# Variants of a nanobody against a RelE/ParE family toxin

The target was a type II toxin-antitoxin system RelE/ParE family toxin from Bacteroidota.

Target sequence: MKVKIHPKALATIDAISDFVESKNTKGSGRRYAMRFKATILKLAIPNIDYPVCHHPTLAQFKYSCSHFNDWVIVFKVNQNKELVVYEIIHASLLG

Starting nanobody, numbered sequentially rather than by an antibody scheme: EVQLLESGGGEVQPGGSLRLSCAASGFTLSDYVMSWYRQAPGKQREWVSTISFIGLPIYAESVKGRFTISRDNAKNTLYLQMSSLRAEDTAVYYCAASSGGLFLTLRNGRAAPDYWGQGTLVTVKP

All structures and changes in binding described here were computed predictions, not laboratory measurements.

## 1. p.Ser52Asp

The p.Ser52Asp mutation in CDR2 was predicted to reduce binding. Ser52 had lightly touched the target's Glu87, whereas the variant could not be placed reliably on the toxin. Repulsion between neighbouring carboxylates was a plausible cause. The starting design remained the parent sequence, the best so far and the basis for the next variant.

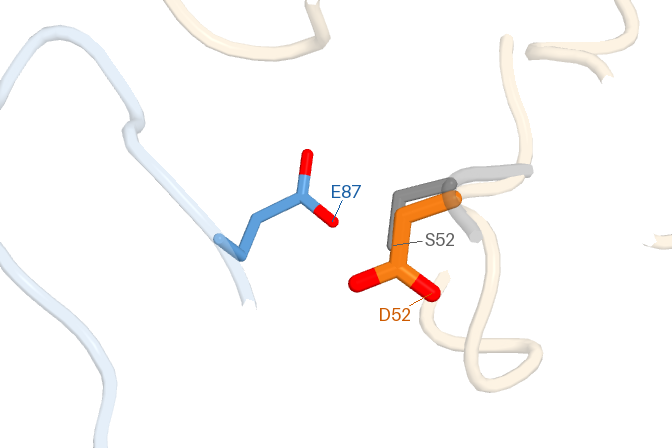
The p.Ser52Asp variant laid onto the parent's pose, with the old side chain gray, the new one orange and target Glu87 blue. Throughout, dashed lines are the polar contacts of just the one model drawn; the text counts only contacts that most of the models share.

## 2. p.Ile58Val

In the p.Ile58Val variant, predicted recognition of the target about equalled that of the parent sequence. Valine, one carbon smaller, preserved this CDR2 position's contact with target Leu93. Elsewhere, the binder's Pro57 and Phe103 gained contacts with target Thr57 and Thr12, respectively, without evident benefit. Ile58 was retained.

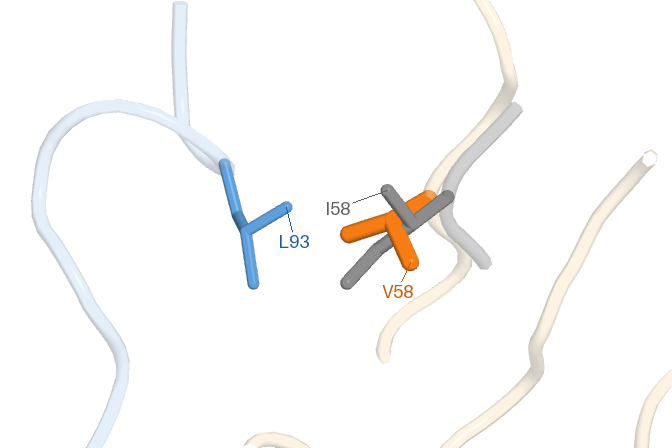
The p.Ile58Val mutation beside target Leu93.

## 3. p.Ser99Thr

The modelled affinity of the p.Ser99Thr variant was about the same as that of the parent sequence. Ser99, in CDR3, had formed a backbone hydrogen bond with target Lys8, which threonine only grazed. That bond therefore seemed dispensable in this setting, but the mutation offered no gain and was not kept.

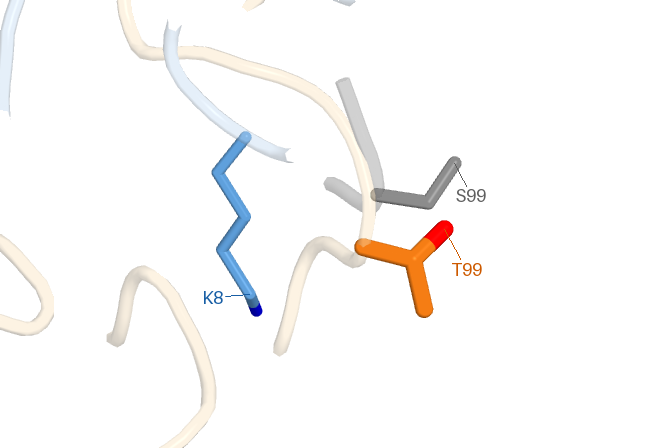
The p.Ser99Thr mutation beside target Lys8.

## 4. p.Arg107Ile

Introduced into the parent sequence, p.Arg107Ile did not appreciably alter predicted binding. Arg107 in CDR3 had no stable partner, whereas isoleucine lay against target Phe19, and the binder's Phe103 also met target Thr12. An added hydrophobic contact was thus not enough to improve the design, and arginine stayed.

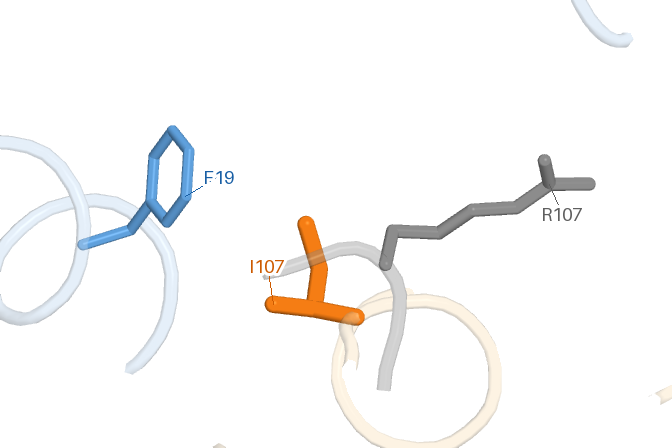
The p.Arg107Ile mutation near target Phe19, with the old binder laid onto the new pose.

## 5. p.Ser52Asn

The p.Ser52Asn variant was predicted to be little different from the parent sequence in binding. Asparagine formed a hydrogen bond to target Glu87, which serine had only brushed. Because asparagine resembles aspartate in size but is neutral, its tolerance suggested that charge had been the problem with Asp52. Serine was retained.

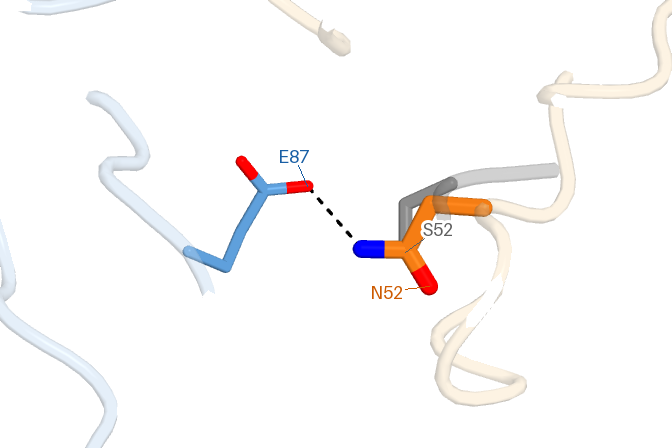
The p.Ser52Asn mutation beside target Glu87.

## 6. p.Gly100Leu

The p.Gly100Leu form of the binder was predicted to grip the target far more tightly. Gly100 in CDR3 had made no lasting contact, and leucine itself only skimmed target Lys8. However, the binder's Leu102 gained a backbone hydrogen bond with target Glu87, and its Pro57 settled against target Thr57. Replacing a flexible glycine may have favored a loop conformation suited to the toxin. This variant became the parent sequence.

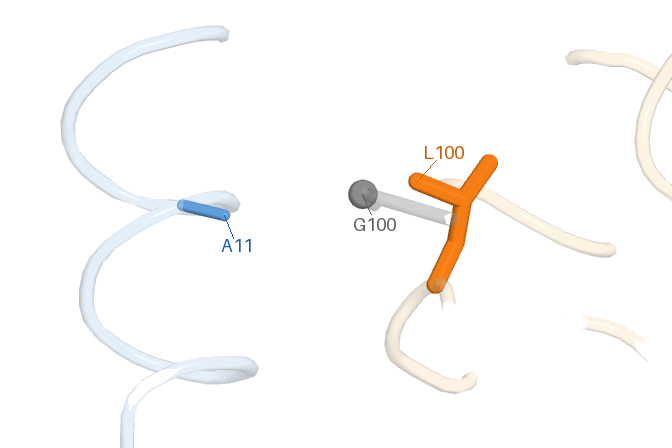
The p.Gly100Leu mutation near target Ala11.

## 7. p.Leu106Phe

For p.Leu106Phe, the prediction was a large reduction in binding. Both side chains at this CDR3 position rested on target Leu93, but the surrounding interface changed. Target Glu87 lost its backbone hydrogen bond with the binder's Leu102 and bonded instead with Phe53 and Ile54, while Leu102 gained contact with target Leu93. The binder also lost the bond from Asp31 to target Lys8 and the contact of Phe53 with target His6. The larger ring probably forced a poorer fit, and leucine was kept.

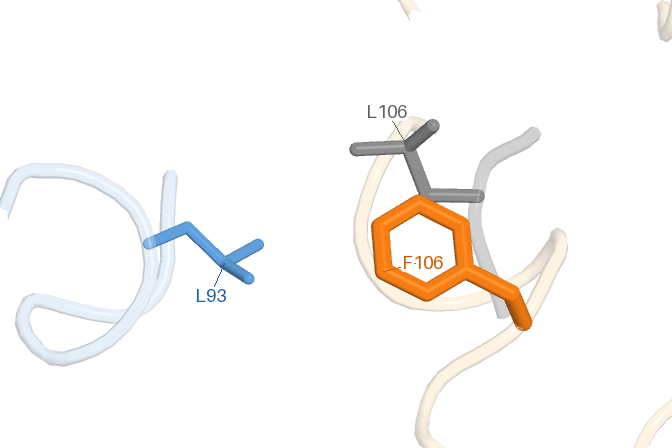
The p.Leu106Phe mutation beside target Leu93.

## 8. p.Leu100Lys

In the p.Leu100Lys variant, computed recognition of the target was far poorer than in the parent sequence. Leucine's slight contact with target Lys8 disappeared, and the binder's Leu104 lost its contact with target Thr12. Simply replacing glycine at position 100 was evidently insufficient. Leucine's nonpolar shape may have supported the loop, or a positive charge may have been unwelcome near Lys8. Leu100 stayed.

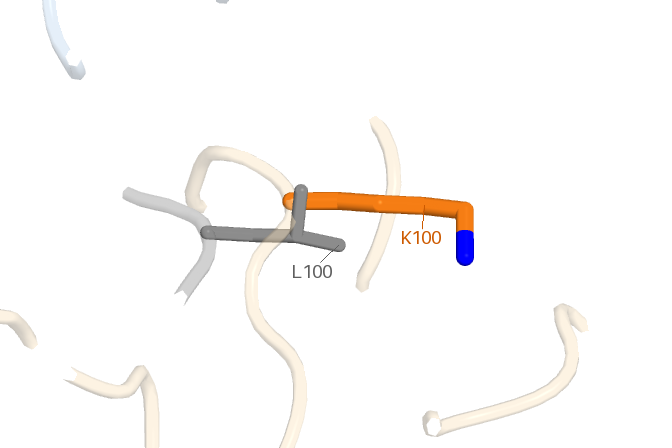
The p.Leu100Lys mutation, with no target residue close enough to be drawn.

## 9. p.Phe53Arg

The expected affinity of the p.Phe53Arg variant was far lower than that of the parent sequence. Phe53 in CDR2 had nestled against the target's His6, Lys8 and Tyr86; with arginine, no dependable binding arrangement emerged. The mutation probably removed useful aromatic packing while bringing a positive charge close to Lys8. It was discarded.

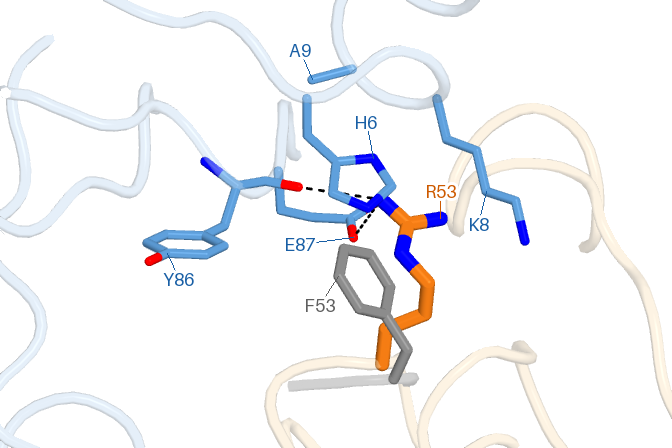
The p.Phe53Arg mutation among target His6, Lys8, Ala9, Tyr86 and Glu87.

## 10. p.Ser99Glu

Placed in the parent sequence, p.Ser99Glu severely impaired predicted binding. Glutamate kept the backbone hydrogen bond with target Lys8 but gained no salt bridge, despite their opposite charges, and the binder's Leu104 parted from target Thr12. Since threonine had been tolerated in an earlier parent, glutamate's length or charge may have disturbed CDR3. Serine remained.

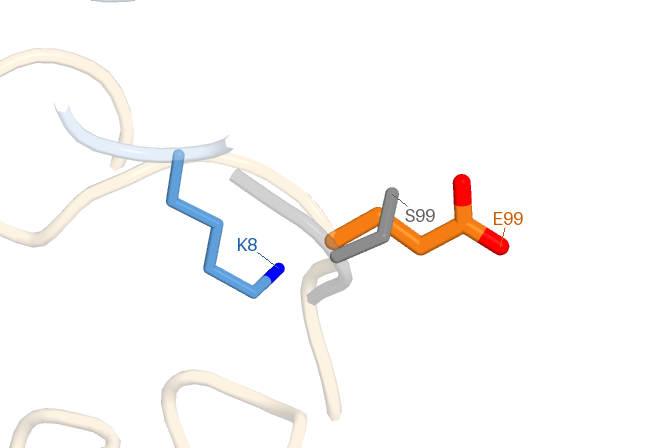
The p.Ser99Glu mutation beside target Lys8.

## 11. p.Leu102Phe

The p.Leu102Phe variant was modelled as a much weaker binder than the parent sequence. Leu102 had linked CDR3 to target Glu87 through a backbone hydrogen bond, but the variant's position on the toxin was uncertain. A rigid, bulkier ring may have prevented the close approach that such a bond requires. Leucine was retained.

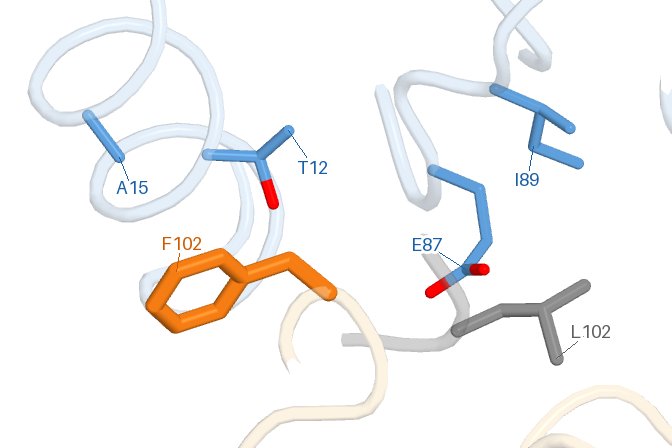
The p.Leu102Phe variant laid onto the parent's pose, near target Thr12, Ala15, Glu87 and Ile89.

## 12. p.Phe103Tyr

The p.Phe103Tyr form was predicted to hold the target more tightly. Tyrosine preserved this CDR3 position's contacts with target Thr12 and Trp71 and also reached His90, on a target strand. The added hydroxyl probably extended the side chain toward a polar neighbour without disturbing the ring's fit, although the new contact was packing rather than a hydrogen bond. The mutation joined Leu100 in the parent sequence.

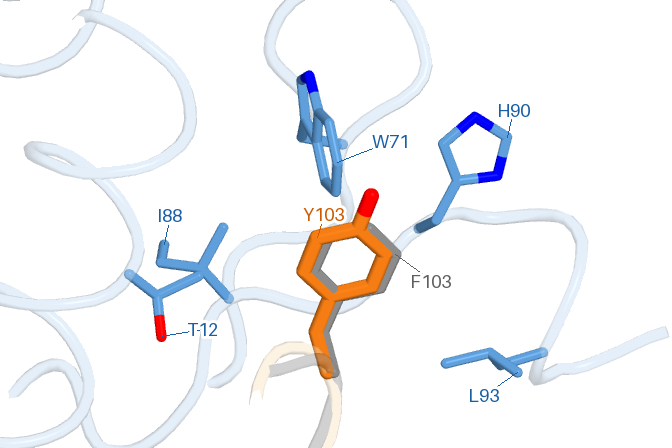
The p.Phe103Tyr mutation among target Thr12, Trp71, Ile88, His90 and Leu93.

## 13. p.Val33Thr

The p.Val33Thr mutation in CDR1 was predicted to enhance binding. Threonine has nearly the shape of valine, with a hydroxyl in place of a methyl group. Neither residue touched the target consistently, so the contacts did not explain the gain; an indirect effect on the binder's loops was possible. Thr33 was carried forward with Leu100 and Tyr103.

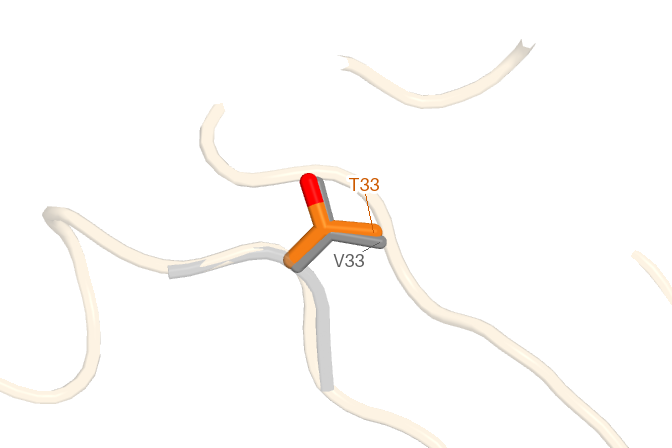
The p.Val33Thr mutation, with no target residue near enough to be shown.

## 14. p.Leu104Ile

In the p.Leu104Ile variant, modelled recognition of the target was poorer than in the parent sequence. Both isomers at this CDR3 position lay against Thr12 and Ala15 on a target helix, so no lost partner accounted for the decline. Branching closer to the backbone may have suited the helix surface or the loop less well. Leucine was kept.

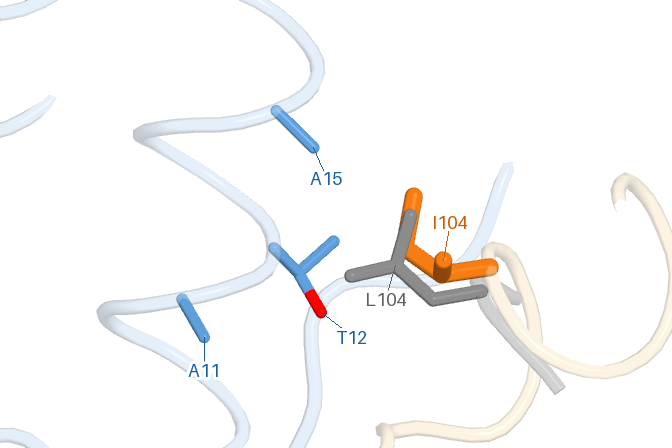
The p.Leu104Ile mutation beside target Ala11, Thr12 and Ala15.

## 15. p.Ile58Val

The predicted affinity of p.Ile58Val, now made in the updated parent sequence, was again about unchanged. Isoleucine and valine each made only glancing contact with target Leu93, suggesting that the extra carbon contributed little. Ile58 stayed.

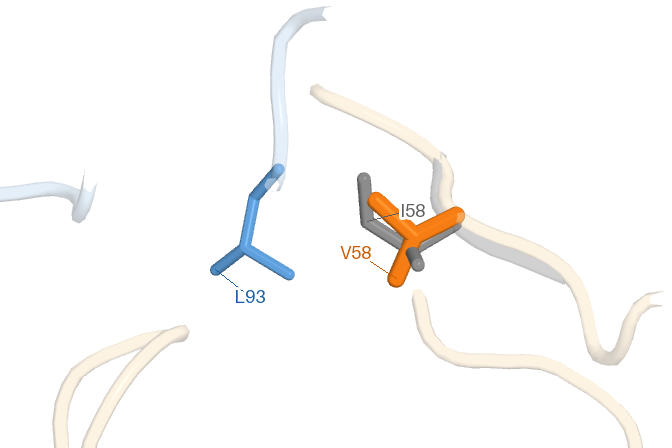
The p.Ile58Val mutation near target Leu93.

## 16. p.Gly101Tyr

Swapped into the parent sequence, p.Gly101Tyr greatly impaired computed binding. Gly101 in CDR3 had just touched target Lys8 and Glu87. Tyrosine instead lay against target Ile89, and the binder shifted. Its Ser52 gained a hydrogen bond to Glu87, but its Ser99 lost the backbone bond with Lys8, and its Leu102 lost both the bond with Glu87 and contact with Ile89. The ring apparently made room for itself at its neighbours' expense, and glycine was retained.

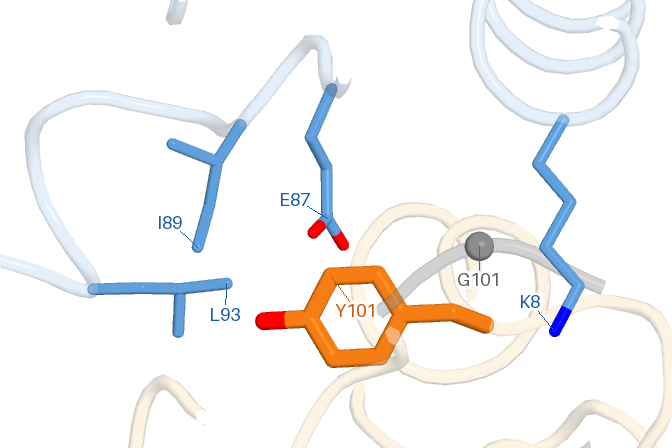
The p.Gly101Tyr mutation among target Lys8, Glu87, Ile89 and Leu93.

## 17. p.Leu104Trp

The p.Leu104Trp variant was predicted to be a far weaker binder than the parent sequence. Leucine had fitted against target Thr12 and Ala15, whereas tryptophan left the complex without a well-defined arrangement. Its indole ring was probably too large for the space beside the helix, and the mutation was dropped.

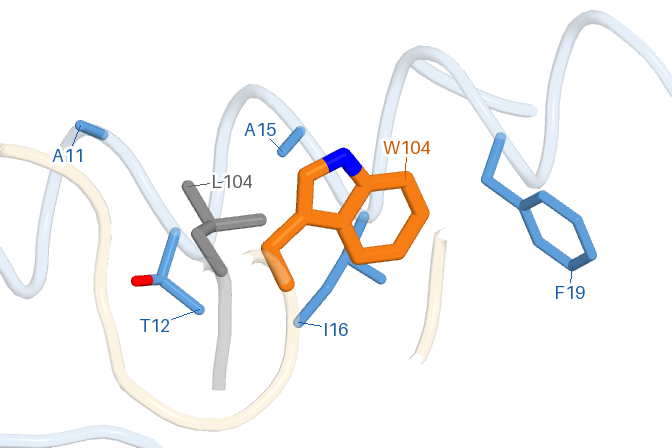
The p.Leu104Trp mutation near target Ala11, Thr12, Ala15, Ile16 and Phe19.

## 18. p.Leu104Phe

The p.Leu104Phe form was expected to grip the target far less tightly. Phenylalanine kept the contacts with target Thr12 and Ala15 and added Ile16, while the binder's Leu102 reached target Leu93. In CDR2, however, Ile54, Leu56 and Pro57 lost contact with target Tyr86, Leu58 and Thr57, respectively. Extra bulk against the helix may have levered that loop away. Leu104 remained.

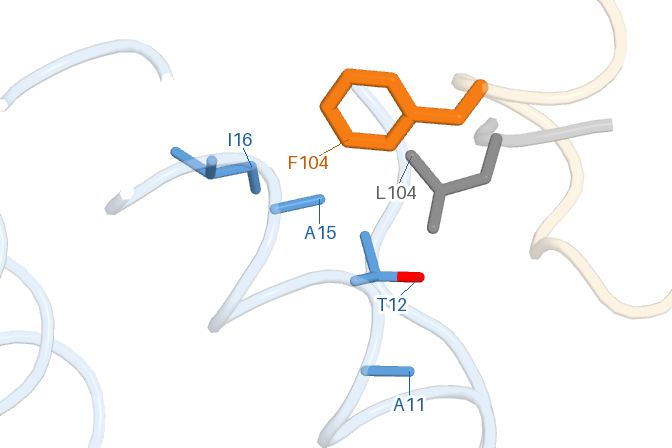
The p.Leu104Phe mutation beside target Ala11, Thr12, Ala15 and Ile16.

## 19. p.Ala111Arg

For p.Ala111Arg, the prediction was essentially no change in binding. Neither residue at this CDR3 position engaged the target steadily, which probably explained why a long, charged side chain was tolerated. The binder's Pro57 lost contact with target Thr57 at no apparent cost. The mutation was not kept.

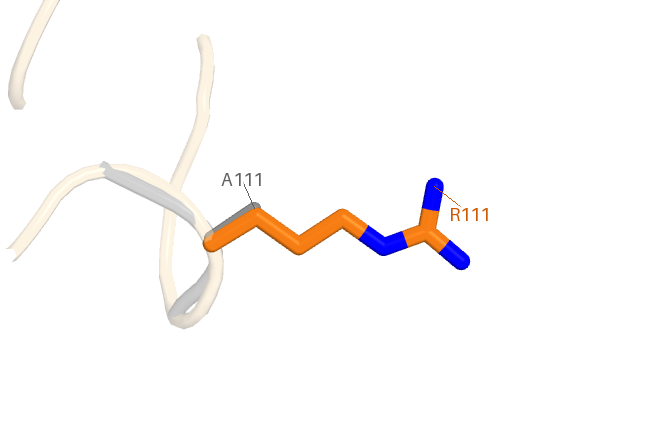
The p.Ala111Arg mutation, with no target residue close enough to appear.

## The final design and what the predictions favored

The best design combined p.Val33Thr, p.Gly100Leu and p.Phe103Tyr. Its interface was modelled with confidence, and its predicted binding was far better than that of the starting nanobody.

Final sequence: EVQLLESGGGEVQPGGSLRLSCAASGFTLSDYTMSWYRQAPGKQREWVSTISFIGLPIYAESVKGRFTISRDNAKNTLYLQMSSLRAEDTAVYYCAASSLGLYLTLRNGRAAPDYWGQGTLVTVKP

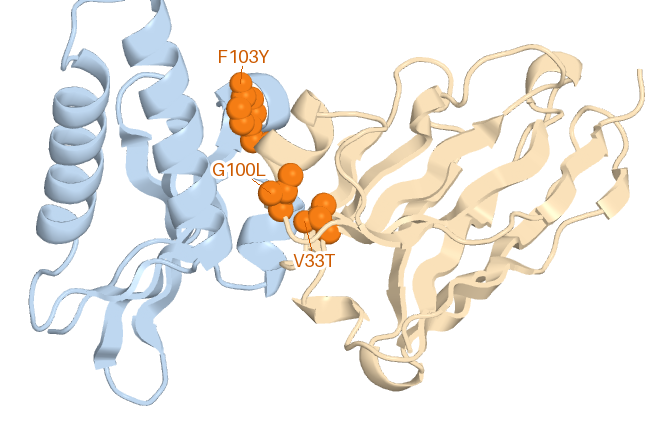
The whole final complex, with the target pale blue, the binder pale orange and the side chains that differ from the start as orange spheres.

The predictions favored an interface carried mainly by CDR2 and CDR3. In CDR2, the aromatic Phe53 met target His6, Lys8, Tyr86 and Glu87. Beside it, the aliphatic Ile54 covered target Tyr63, Tyr86 and Glu87, and Leu56 covered target His55, Thr57, Leu58 and Leu94, although neither binder position was varied. Backbone hydrogen bonds joined the binder's Asp31 and Ser99 to target Lys8, and its Leu102 to target Glu87.

In CDR3, the preferred pattern was leucine at 100, glycine at 101, leucine at 102 against target Ile89, and tyrosine at 103 against target Thr12, Trp71 and His90. Leucine was also favored at 104, against target Thr12 and Ala15, and at 106, against target Leu93. The binder's Leu100 and Thr33 helped with little or no direct contact, possibly by shaping the loops.

The changes to avoid, according to the predictions, were aromatic bulk at binder positions 101, 102, 104 and 106, isoleucine at 104, and the charged residues tried near target Lys8 and Glu87: aspartate at 52, arginine at 53, glutamate at 99 and lysine at 100. Although the site contained charged residues, the models favored uncharged side chains of closely matched size that left the neighbouring contacts intact.